Designing a minibinder for an actinomycete ABC transporter protein

The target, a putative ABC transporter ATP-binding protein from Actinomycetes, possibly a single domain of it: MDVEYAYGPGAVPVISGLSLHIPAGSHLAVVGPSGTGKSTLTALLSGLYRPDSGRLTLGGVPAADADRSWIHRAVAMIPQEAYVFTGTVRDNLRYLRAEATDAELLASSVAVGAQDLVERLGGLHAAVGLDGPELSSGERQLIALARAHVSAASIVLLDEACCHLDPAAEERAENAFAARGTTLIVVAHRISSALRAPRVLVLDGERTAAGTHDELLGESPLYRELVGYWTADRPDDPGRPAPLSAPGARTPEPGPPAR

The starting binder, 84 residues long: MRIRRKYRHLFFFLYHFYGNPELQKKLKKNFPYPLDEEDKEALDELFDLIDELMETNDPEEQEEILEEMNEIMEELLERAKRKR

Folding the sequences together gives this model.
């Protein structure tokens, strides 16, 4: 049975035809055009919504059967726009787990790539928020990522949570969660997130597909289109297919290496 | 009804504190931008609505709760913009 969800009685389904099993400790990237249900899937995975029908398992537990409070406690969801509390860096990092030691806070900061930011701010006791310096969007994302890493949630959902970080910083942050054996779900804004994940879910409204990057290149016209669009801006990157229909001067040669 | 896109980040920020009254109380003191007493009452209402949302399985009740939450978040954020 395929997962289906609609907003309110009589509404057209936003997600339809989805059957998704997310094993404990696995790593999934979610891609798709705007308006295809990525945010609805995020709400389902965070325990806010229940699917109308279908089967979704999360960390080995069927989502429809799980206690919503358990899903809430198990999932750390990091959205695109991050908030920083007024207080200290320390207060911000341990906000969701008050017993975390300073050593754990610093280790999580290193893991997600926030160490230099913490040092620049003046350490764990430095003021932030209204009492501290203004932070960039990327700096706020690093604090939110470190906070989630400290929380020790078994399931981490990154909803474009690295979009203001450069690609190397994005890779470091995503790998920090993968390295601790959490179940990692990344709603991707860059193809690099899709390439890092062993499995990719392509959302296309009523028609969804899941598989490896290579399987989806063979099986999903939408995925090929998304990959082609993204590679049109970086034609030299090995391992990326050339765009099929980029406007104007597409084209790079040579093509990607064999996979 | 869903959480409107422009309020989604505020909603999920508050949602993290579901089930933790002491942390919710601390958040009102440490909120990312200044709050007056009306704003603090709005946050209390939002936390109560999140509690109701998590307790109901009735889609019509969920829709009413989410609509009310969207209105409160809109007013809260509009007041914050005027104070800047």
């Amino acid at each position: 049975m395929d997962v289906e969800y609609a907003y309110g009685p009589g509404a057209v389904p936003v997600i339809s035809g989805l059957s998704l099993h997310i094993p404990a400790g696995s790593h999934l990237a979610v891609v798709g055009p705007s308006g295809t249900g990525k945010s609805t899937l995020t709400a389902l995975l965070s325990g806010l919504y229940r699917p109308d029908s279908g089967r979704l398992t999360l960390g080995g537990v069927p989502a429809a059967d799980a206690d919503r409070s358990w899903i809430h406690r198990a999932v750390a969801m990091i959205p695109q726009e991050a908030y920083v509390f007024t207080g200290t860096v320390r207060d911000n990092l341990r906000y969701l787990r008050a017993e975390a030691t300073d050593a754990e806070l610093l280790a999580s900061s290193v893991a997600v790539g926030a160490q230099d930011l913490v040092e620049r701010l003046g350490g764990l006791h430095a003021a932030v928020g209204l009492d501290g310096p203004e932070l960039s969007s990327g700096e706020r994302q690093l604090i939110a990522l470190a906070r989630a890493h400290v929380s020790a949630a078994s399931i981490v959902l990154l909803d474009e949570a690295c979009c203001h970080l450069d690609p190397a910083a994005e890779e470091r942050a995503e790998n920090a969660f993968a390295a601790r054996g959490t179940t990692l779900i990344v709603v991707a804004h860059r193809i690099s997130s899709a390439l890092r994940a062993p499995r990719v879910l392509v959302l296309d409204g009523e028609r969804t597909a899941a598989g490896t990057h290579d399987e989806l290149l063979g099986e999903s016209p939408l995925y090929r289109e998304l990959v082609g669009y993204w590679t049109a801006d970086r034609p030299d990157d090995p391992g990326r297919p050339a765009p099929l229909s980029a406007p104007g001067a597409r084209t790079p040669e040579p093509g990607p290496p064999a996979r | 009804m869903r959480i409107r896109r422009k309020y989604r980040h505020l909603f999920f920020f508050l949602y993290h504190f579901y089930g933790n009254p002491e942390l919710q109380k601390k958040l009102k003191k440490n909120f990312p931008y200044p709050l007056d007493e009306e704003d603090k009452e709005a946050l209390d209402e939002l936390f109560d609505l999140i509690d109701e949302l998590m307790e109901t399985n009735d889609p019509e009740e969920q829709e009413e709760i989410l609509e009310e939450m969207n209105e409160i978040m809109e007013e809260l954020l509009e007041r914050a913009k005027r104070k800047r």

The site spans helices, strands and loops of the target. The binder's first helix lies across target Leu48, His72, Met77, Tyr83 and Phe85, its second reaches Tyr95, and its third meets Arg68. Every structure here, and every gain, loss or tie, is computed rather than measured.

1. Would Tyr15→Gly/Lys26→Arg be predicted to disrupt binding? Result: Yes, predicted binding is weakened. In the binder's first helix, Tyr15 lies against target Ser46 and His72 and hydrogen-bonds to the Ser46 backbone. Glycine keeps only a backbone hydrogen bond to His72. Arg26, in the second helix, gains a backbone hydrogen bond to target Tyr95, which apparently does not make up for the missing ring.

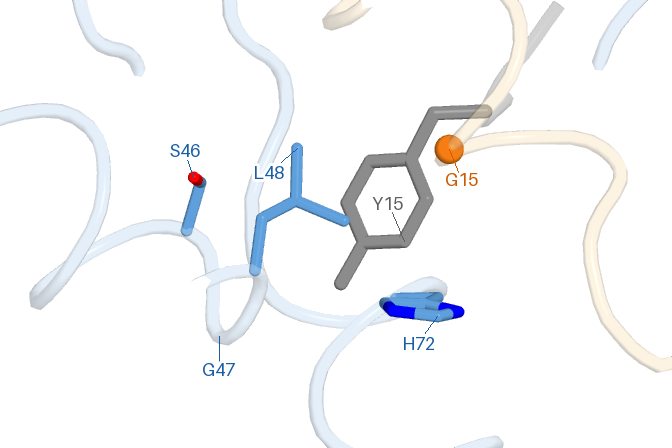
Tyr15→Gly beside target Ser46, Leu48 and His72, with the old side chain gray, the new one orange and target residues blue. Dashes in these pictures mark polar contacts in a single prediction; the description keeps to bonds found in a majority of the models.

2. If Lys26→Arg/Met54→Glu were made, would you expect a stronger or weaker binder? Result: Weaker, by prediction. Glu54, in the third helix, rests against target Arg68 as methionine does, without forming a salt bridge, and Arg26 finds no lasting partner. The binder moves, and its Tyr15 loses hold of target Ser46.

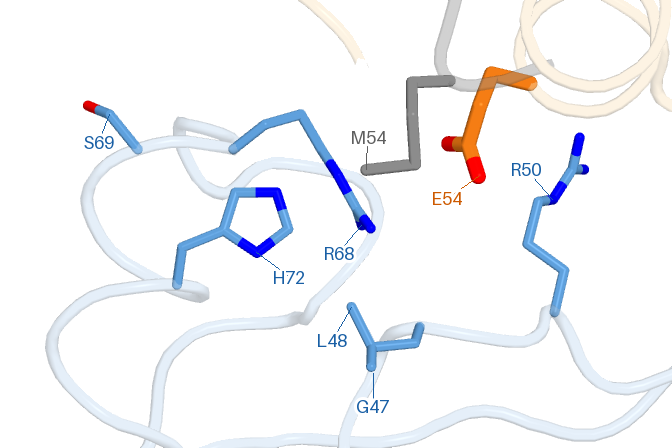
Met54→Glu near target Arg50, Arg68 and His72.

3. Should Arg8→Tyr/Met54→Thr be considered a predicted gain in binding? Result: No, a predicted loss. Tyr8, in the first helix, still touches target Ser39, but the short Thr54 only grazes Arg50 and Arg68. Binder Asp51 and Glu55 gain salt bridges to Arg68, while Tyr15 leaves target His72. New charge pairs evidently do not guarantee a better design.

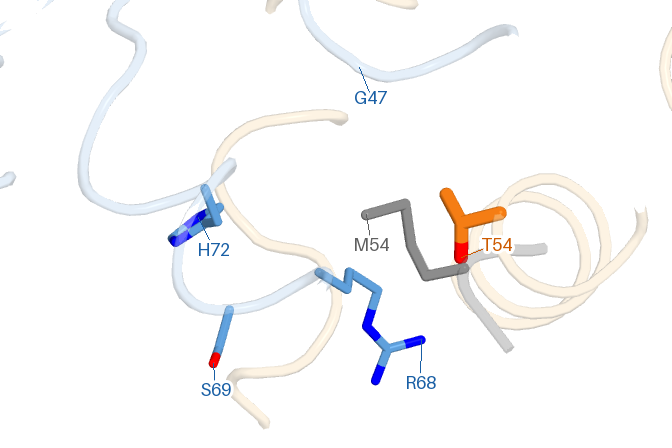
Met54→Thr near target Arg68, Ser69 and His72.

4. Is Lys26→Arg/Glu63→Asp expected to disrupt binding? Result: No, it enhances predicted binding. Where lysine only brushes target Tyr95, Arg26 lies against it and makes a backbone hydrogen bond, and binder Phe17 now reaches target Leu96. Asp63, in the fourth helix, gives up faint contacts with target Tyr7 and Gly8. Arginine's flat guanidinium group suits aromatic neighbors, but Arg26 also appears in two losing mutants, so it cannot take sole credit. Both replacements are carried forward in the best design so far.

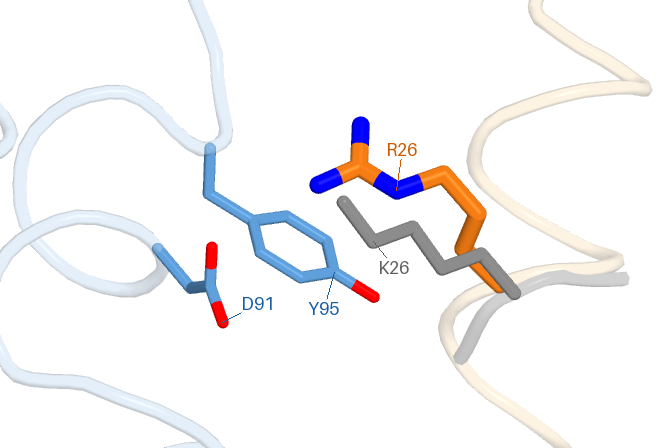
Lys26→Arg with target Asp91 and Tyr95.

5. With Met54→Glu/Leu66→Val, would you expect a stronger or weaker binder? Result: Much weaker in the model. Glu54 forms a salt bridge with target Arg68 but also approaches Asp67, a like charge. The shorter Val66, in the fourth helix, loses a light touch on target Tyr49. The binder shifts and Tyr15 loses hydrogen bonds to target Ser46 and His72, which may outweigh the salt bridge.

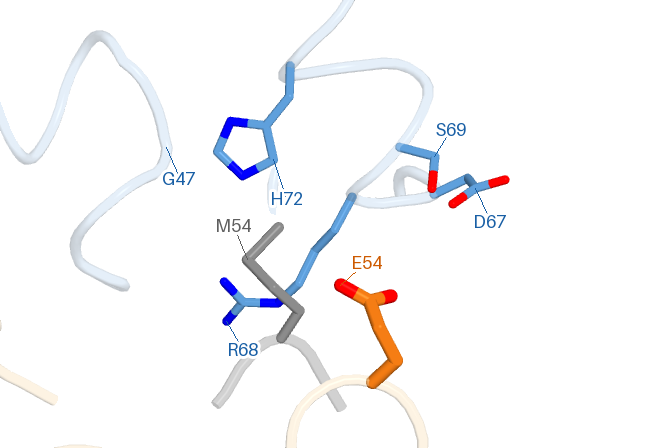
Met54→Glu near target Asp67 and Arg68.

6. Does Tyr18→Arg/Met54→Glu count as a predicted gain in binding? Result: No, it is a large predicted loss. Binder Tyr18, in the loop after the first helix, covers target Ser69 and His72. Arginine keeps His72 and hydrogen-bonds to it, but leaves Ser69. Glu54 hardly reaches target Arg68, and binder Thr56 loses its backbone hydrogen bond there, so this whole edge seems to loosen.

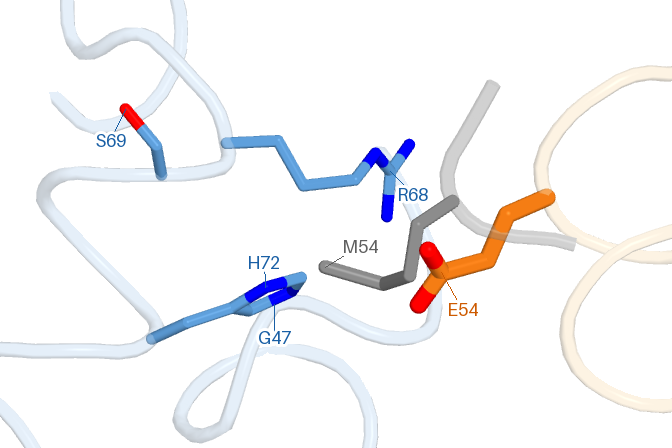
Met54→Glu beside target Arg68, Ser69 and His72.

7. Would Tyr18→Arg/Leu23→Glu disrupt binding in the model? Result: Yes, predicted binding suffers. Arg18 again keeps target His72 without Ser69. In the second helix, Leu23 offers a nonpolar surface to target Tyr95, and the charged glutamate makes no lasting contact in its place. The binder shifts, and its Phe13 parts from target Tyr83.

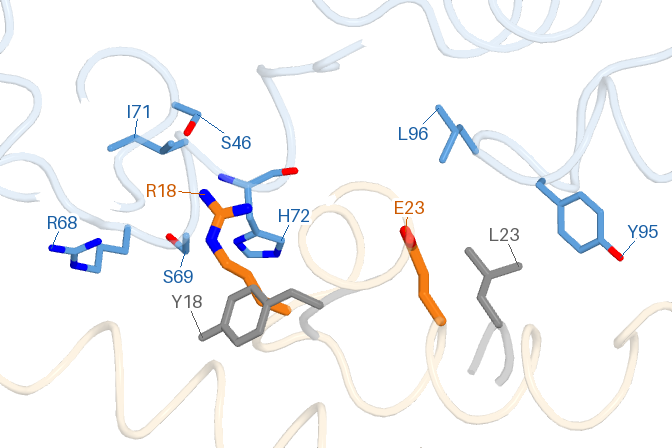
Tyr18→Arg/Leu23→Glu with target Ser69, His72, Tyr95 and Leu96.

8. If Lys6→Glu/Met54→Glu were made, would the prediction be stronger or weaker binding? Result: Far weaker. Position 6, in the first helix, has no stable target contact with either charge. Glu54 trades methionine's packing against target Arg68 for a salt bridge, while binder Tyr15, Phe17 and Tyr18 each give up a contact. These changes do not readily explain so large a drop.

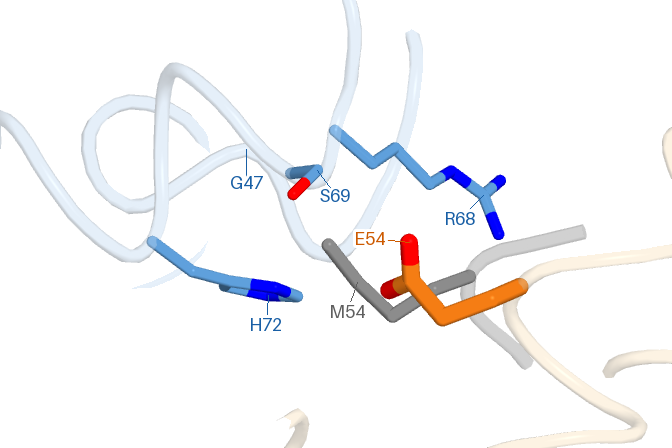
Met54→Glu with target Gly47, Arg68, Ser69 and His72.

9. Should Tyr15→Gly/Tyr18→Arg be expected to gain binding? Result: No, it is predicted to lose binding. In the best design so far, Tyr15 sits among target Ser46, Leu48 and His72, whereas glycine just skims Leu48. Arg18 hydrogen-bonds to the backbone of target Ser46 and Ile71, near the vacated space. The binder moves, however, and its Thr56 and Asn57 lose hydrogen bonds to target Arg68 and Arg50.

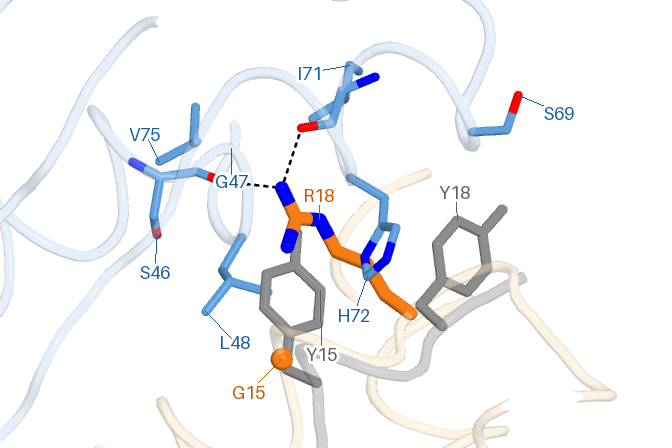
Tyr15→Gly/Tyr18→Arg around target Ser46, Leu48, Ile71 and His72.

10. Is Tyr15→Gly/Met54→Glu predicted to disrupt binding? Result: Yes, severely. Glu54 pairs with both target Arg50 and Arg68, a good match of charges. But Gly15 retains only the backbone hydrogen bond to His72, binder Leu53 leaves target Leu48, and Thr56 and Asn57 again lose their hydrogen bonds. In this setting, the salt bridges seem unable to replace the lost contacts.

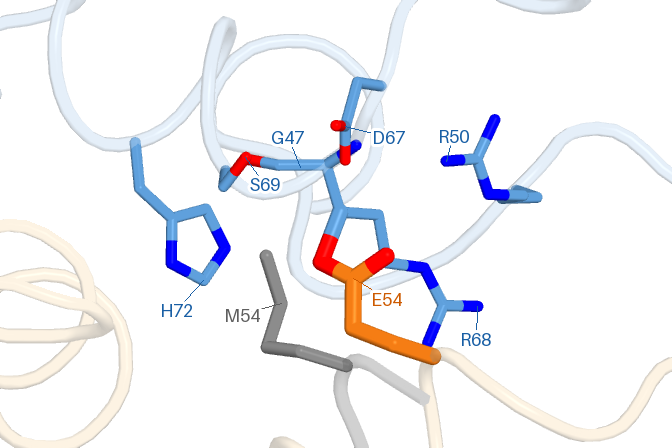
Met54→Glu with target Arg50, Asp67 and Arg68.

11. Would you expect Arg8→His/Thr56→Asp to make a stronger or weaker binder? Result: Weaker, as modelled. Binder Arg8 lies against target Ser39 and hydrogen-bonds to it, while the shorter histidine scarcely gets there. Asp56, in the loop after the third helix, loses threonine's backbone hydrogen bond to target Arg68 and forms no salt bridge, despite its complementary charge. Either loss could be responsible.

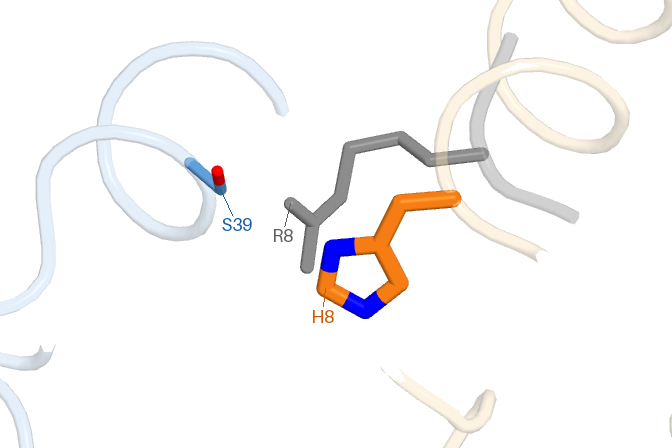
Arg8→His beside target Ser39.

12. Should Phe11→Val/Phe13→His be considered a predicted gain in binding? Result: No, predicted binding falls sharply. Both positions are in the first helix. Val11 still touches target Leu48, but His13 keeps only Tyr83 of the Tyr83 and Phe85 pair that phenylalanine spans, and the binder shifts. A smaller, more polar ring probably suits this aromatic patch poorly, though valine may share the blame.

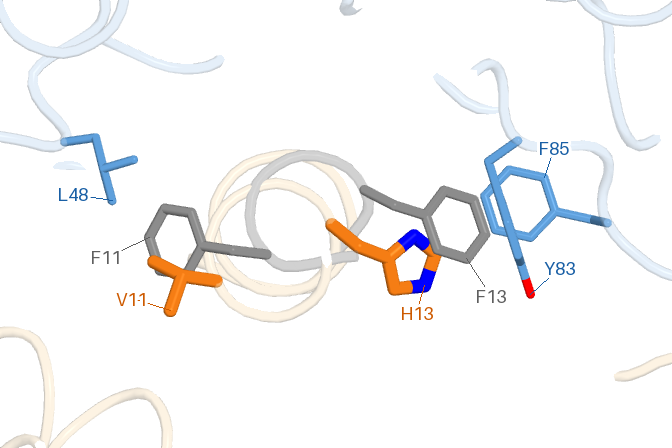
Phe11→Val/Phe13→His with target Leu48, Tyr83 and Phe85.

13. Would Arg2→Leu/Leu53→Met be expected to disrupt binding? Result: No, predicted binding looks undisturbed. Leu2, near the binder's N terminus, keeps target Tyr49 and adds Tyr7. Met53, in the third helix, preserves leucine's contacts with target Leu48 and Arg68 and also reaches Tyr49, as befits a flexible nonpolar substitute. The extra contacts bring no clear advantage, and neither replacement is kept.

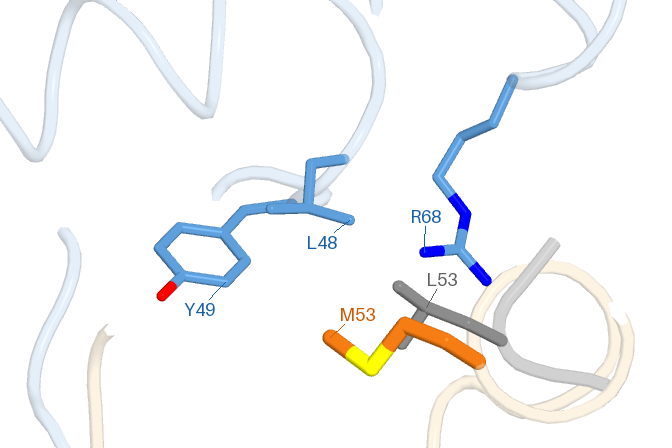
Leu53→Met with target Leu48, Tyr49 and Arg68.

14. If Leu10→Ala/Arg26→His were made, would you expect a stronger or weaker binder? Result: Much weaker, by prediction. Beforehand, Leu10 in the first helix lightly touches target Tyr83, and Arg26 holds Tyr95. The mutant cannot be placed reliably on the target, so its contacts are unknown. Losing arginine's reach is one possible cause, and losing leucine's support of the helix is another.

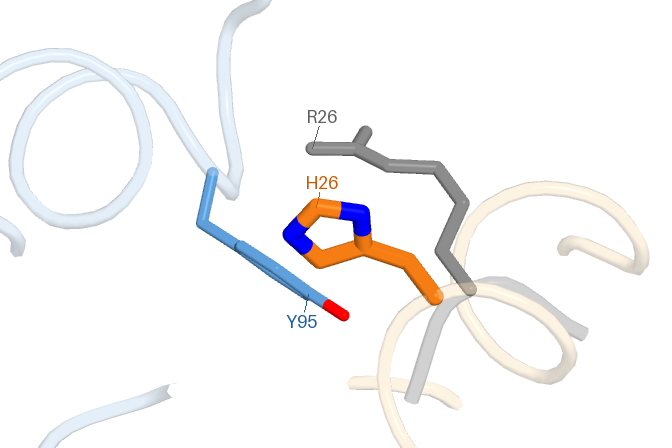
Arg26→His beside target Tyr95, with the mutant overlaid on the earlier design's position.

15. Does Arg5→Ala/Leu53→Ala count as a predicted gain in binding? Result: No, the prediction is about neutral. Ala5, in the first helix, drops a marginal contact with target Ser34. Ala53 leaves target Leu48 and only brushes Arg68, while small gains appear elsewhere. With methionine also tolerated, position 53 seems undemanding here. The best design so far stays.

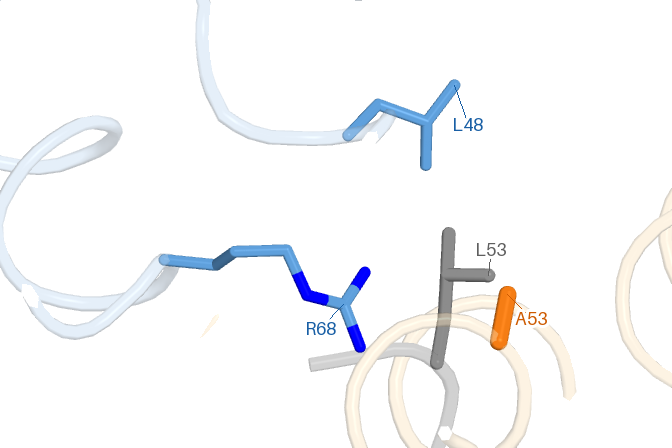
Leu53→Ala with target Leu48 and Arg68.

16. Would Tyr15→Gly/Phe17→Asp be predicted to disrupt binding? Result: No, it enhances predicted binding. Gly15 keeps just its backbone hydrogen bond to target His72. Asp17, at the end of the first helix, gives up phenylalanine's packing against target Phe85, Tyr95 and Leu96 and only grazes Tyr95. The binder resettles, with His9 meeting target Pro79 and Ala82 and hydrogen-bonding to the Tyr83 backbone. Since Gly15 loses with its other partners, the gain may come from a new seating that removing both rings allows, though Asp17 is never tested alone. Both replacements are carried forward.

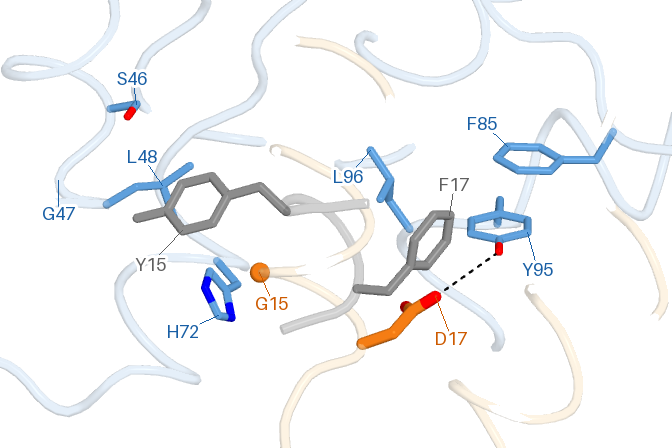
Tyr15→Gly/Phe17→Asp with target Ser46, Leu48, His72, Phe85, Tyr95 and Leu96.

17. With Met54→Glu/Arg84→Leu, would you expect a stronger or weaker binder? Result: Stronger, by prediction. Met54 now only skims target Leu48 and Arg68, whereas Glu54 lies against Arg68 and forms salt bridges with it and Arg50, despite nearby Asp67. Leu84, at the binder's C terminus, brushes target Leu130, where arginine has no lasting contact. Binder Ile3 also gains target Leu48 and Tyr49. Glutamate may fit now because methionine has little to lose in the new seating, but mutant 10 loses with the same salt bridges, and Leu84 may contribute. Both replacements are kept.

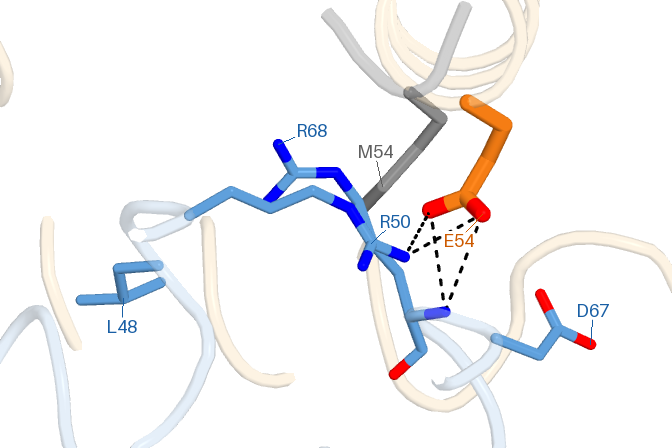
Met54→Glu with target Leu48, Arg50, Asp67 and Arg68.

Mutant 17 is the best design overall. It carries Tyr15→Gly/Phe17→Asp/Lys26→Arg/Met54→Glu/Glu63→Asp/Arg84→Leu and is predicted to bind far better than the start, with a confidently modelled interface.

Its sequence: MRIRRKYRHLFFFLGHDYGNPELQKRLKKNFPYPLDEEDKEALDELFDLIDELEETNDPEEQDEILEEMNEIMEELLERAKRKL

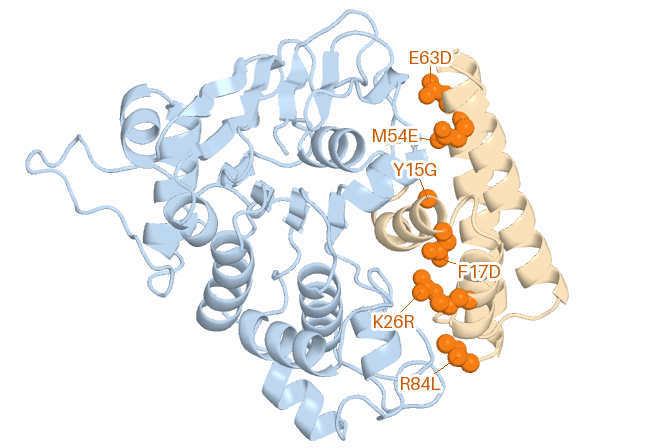
The whole final complex, with the target pale blue, the binder pale orange and side chains that differ from the start as orange spheres.

So what does this target want? The predictions favor a first helix with large nonpolar rings at its center: binder Phe12 against target His72, Val75, Met77 and Leu96, and Phe13 against Phe85, Tyr95, Leu96 and Arg147. Binder His9 and Leu10 cover target Tyr83, and His16 meets His72 and Arg73. Of these positions, only 10 and 13 are varied, each with a partner, so the case rests mostly on the modelled contacts.

Around that center, the predictions favor long, charged side chains: binder Arg5 and Arg8 toward target Ser39 and Asp159, and Arg26 against Tyr95. Small residues at 15 and 17 are favored as a pair, with Asp17 hydrogen-bonding to target Tyr95 in the final design. Glu54 facing target Arg50 and Arg68 is favored only in a design that already has that pair.

The predictions count against mutants with histidine at binder position 8, 13 or 26, arginine at 18, or glutamate at 23, although each is tested with a second replacement. Above all, they caution against removing Tyr15 while Phe17 remains, or adding a salt bridge at the expense of the surrounding contacts.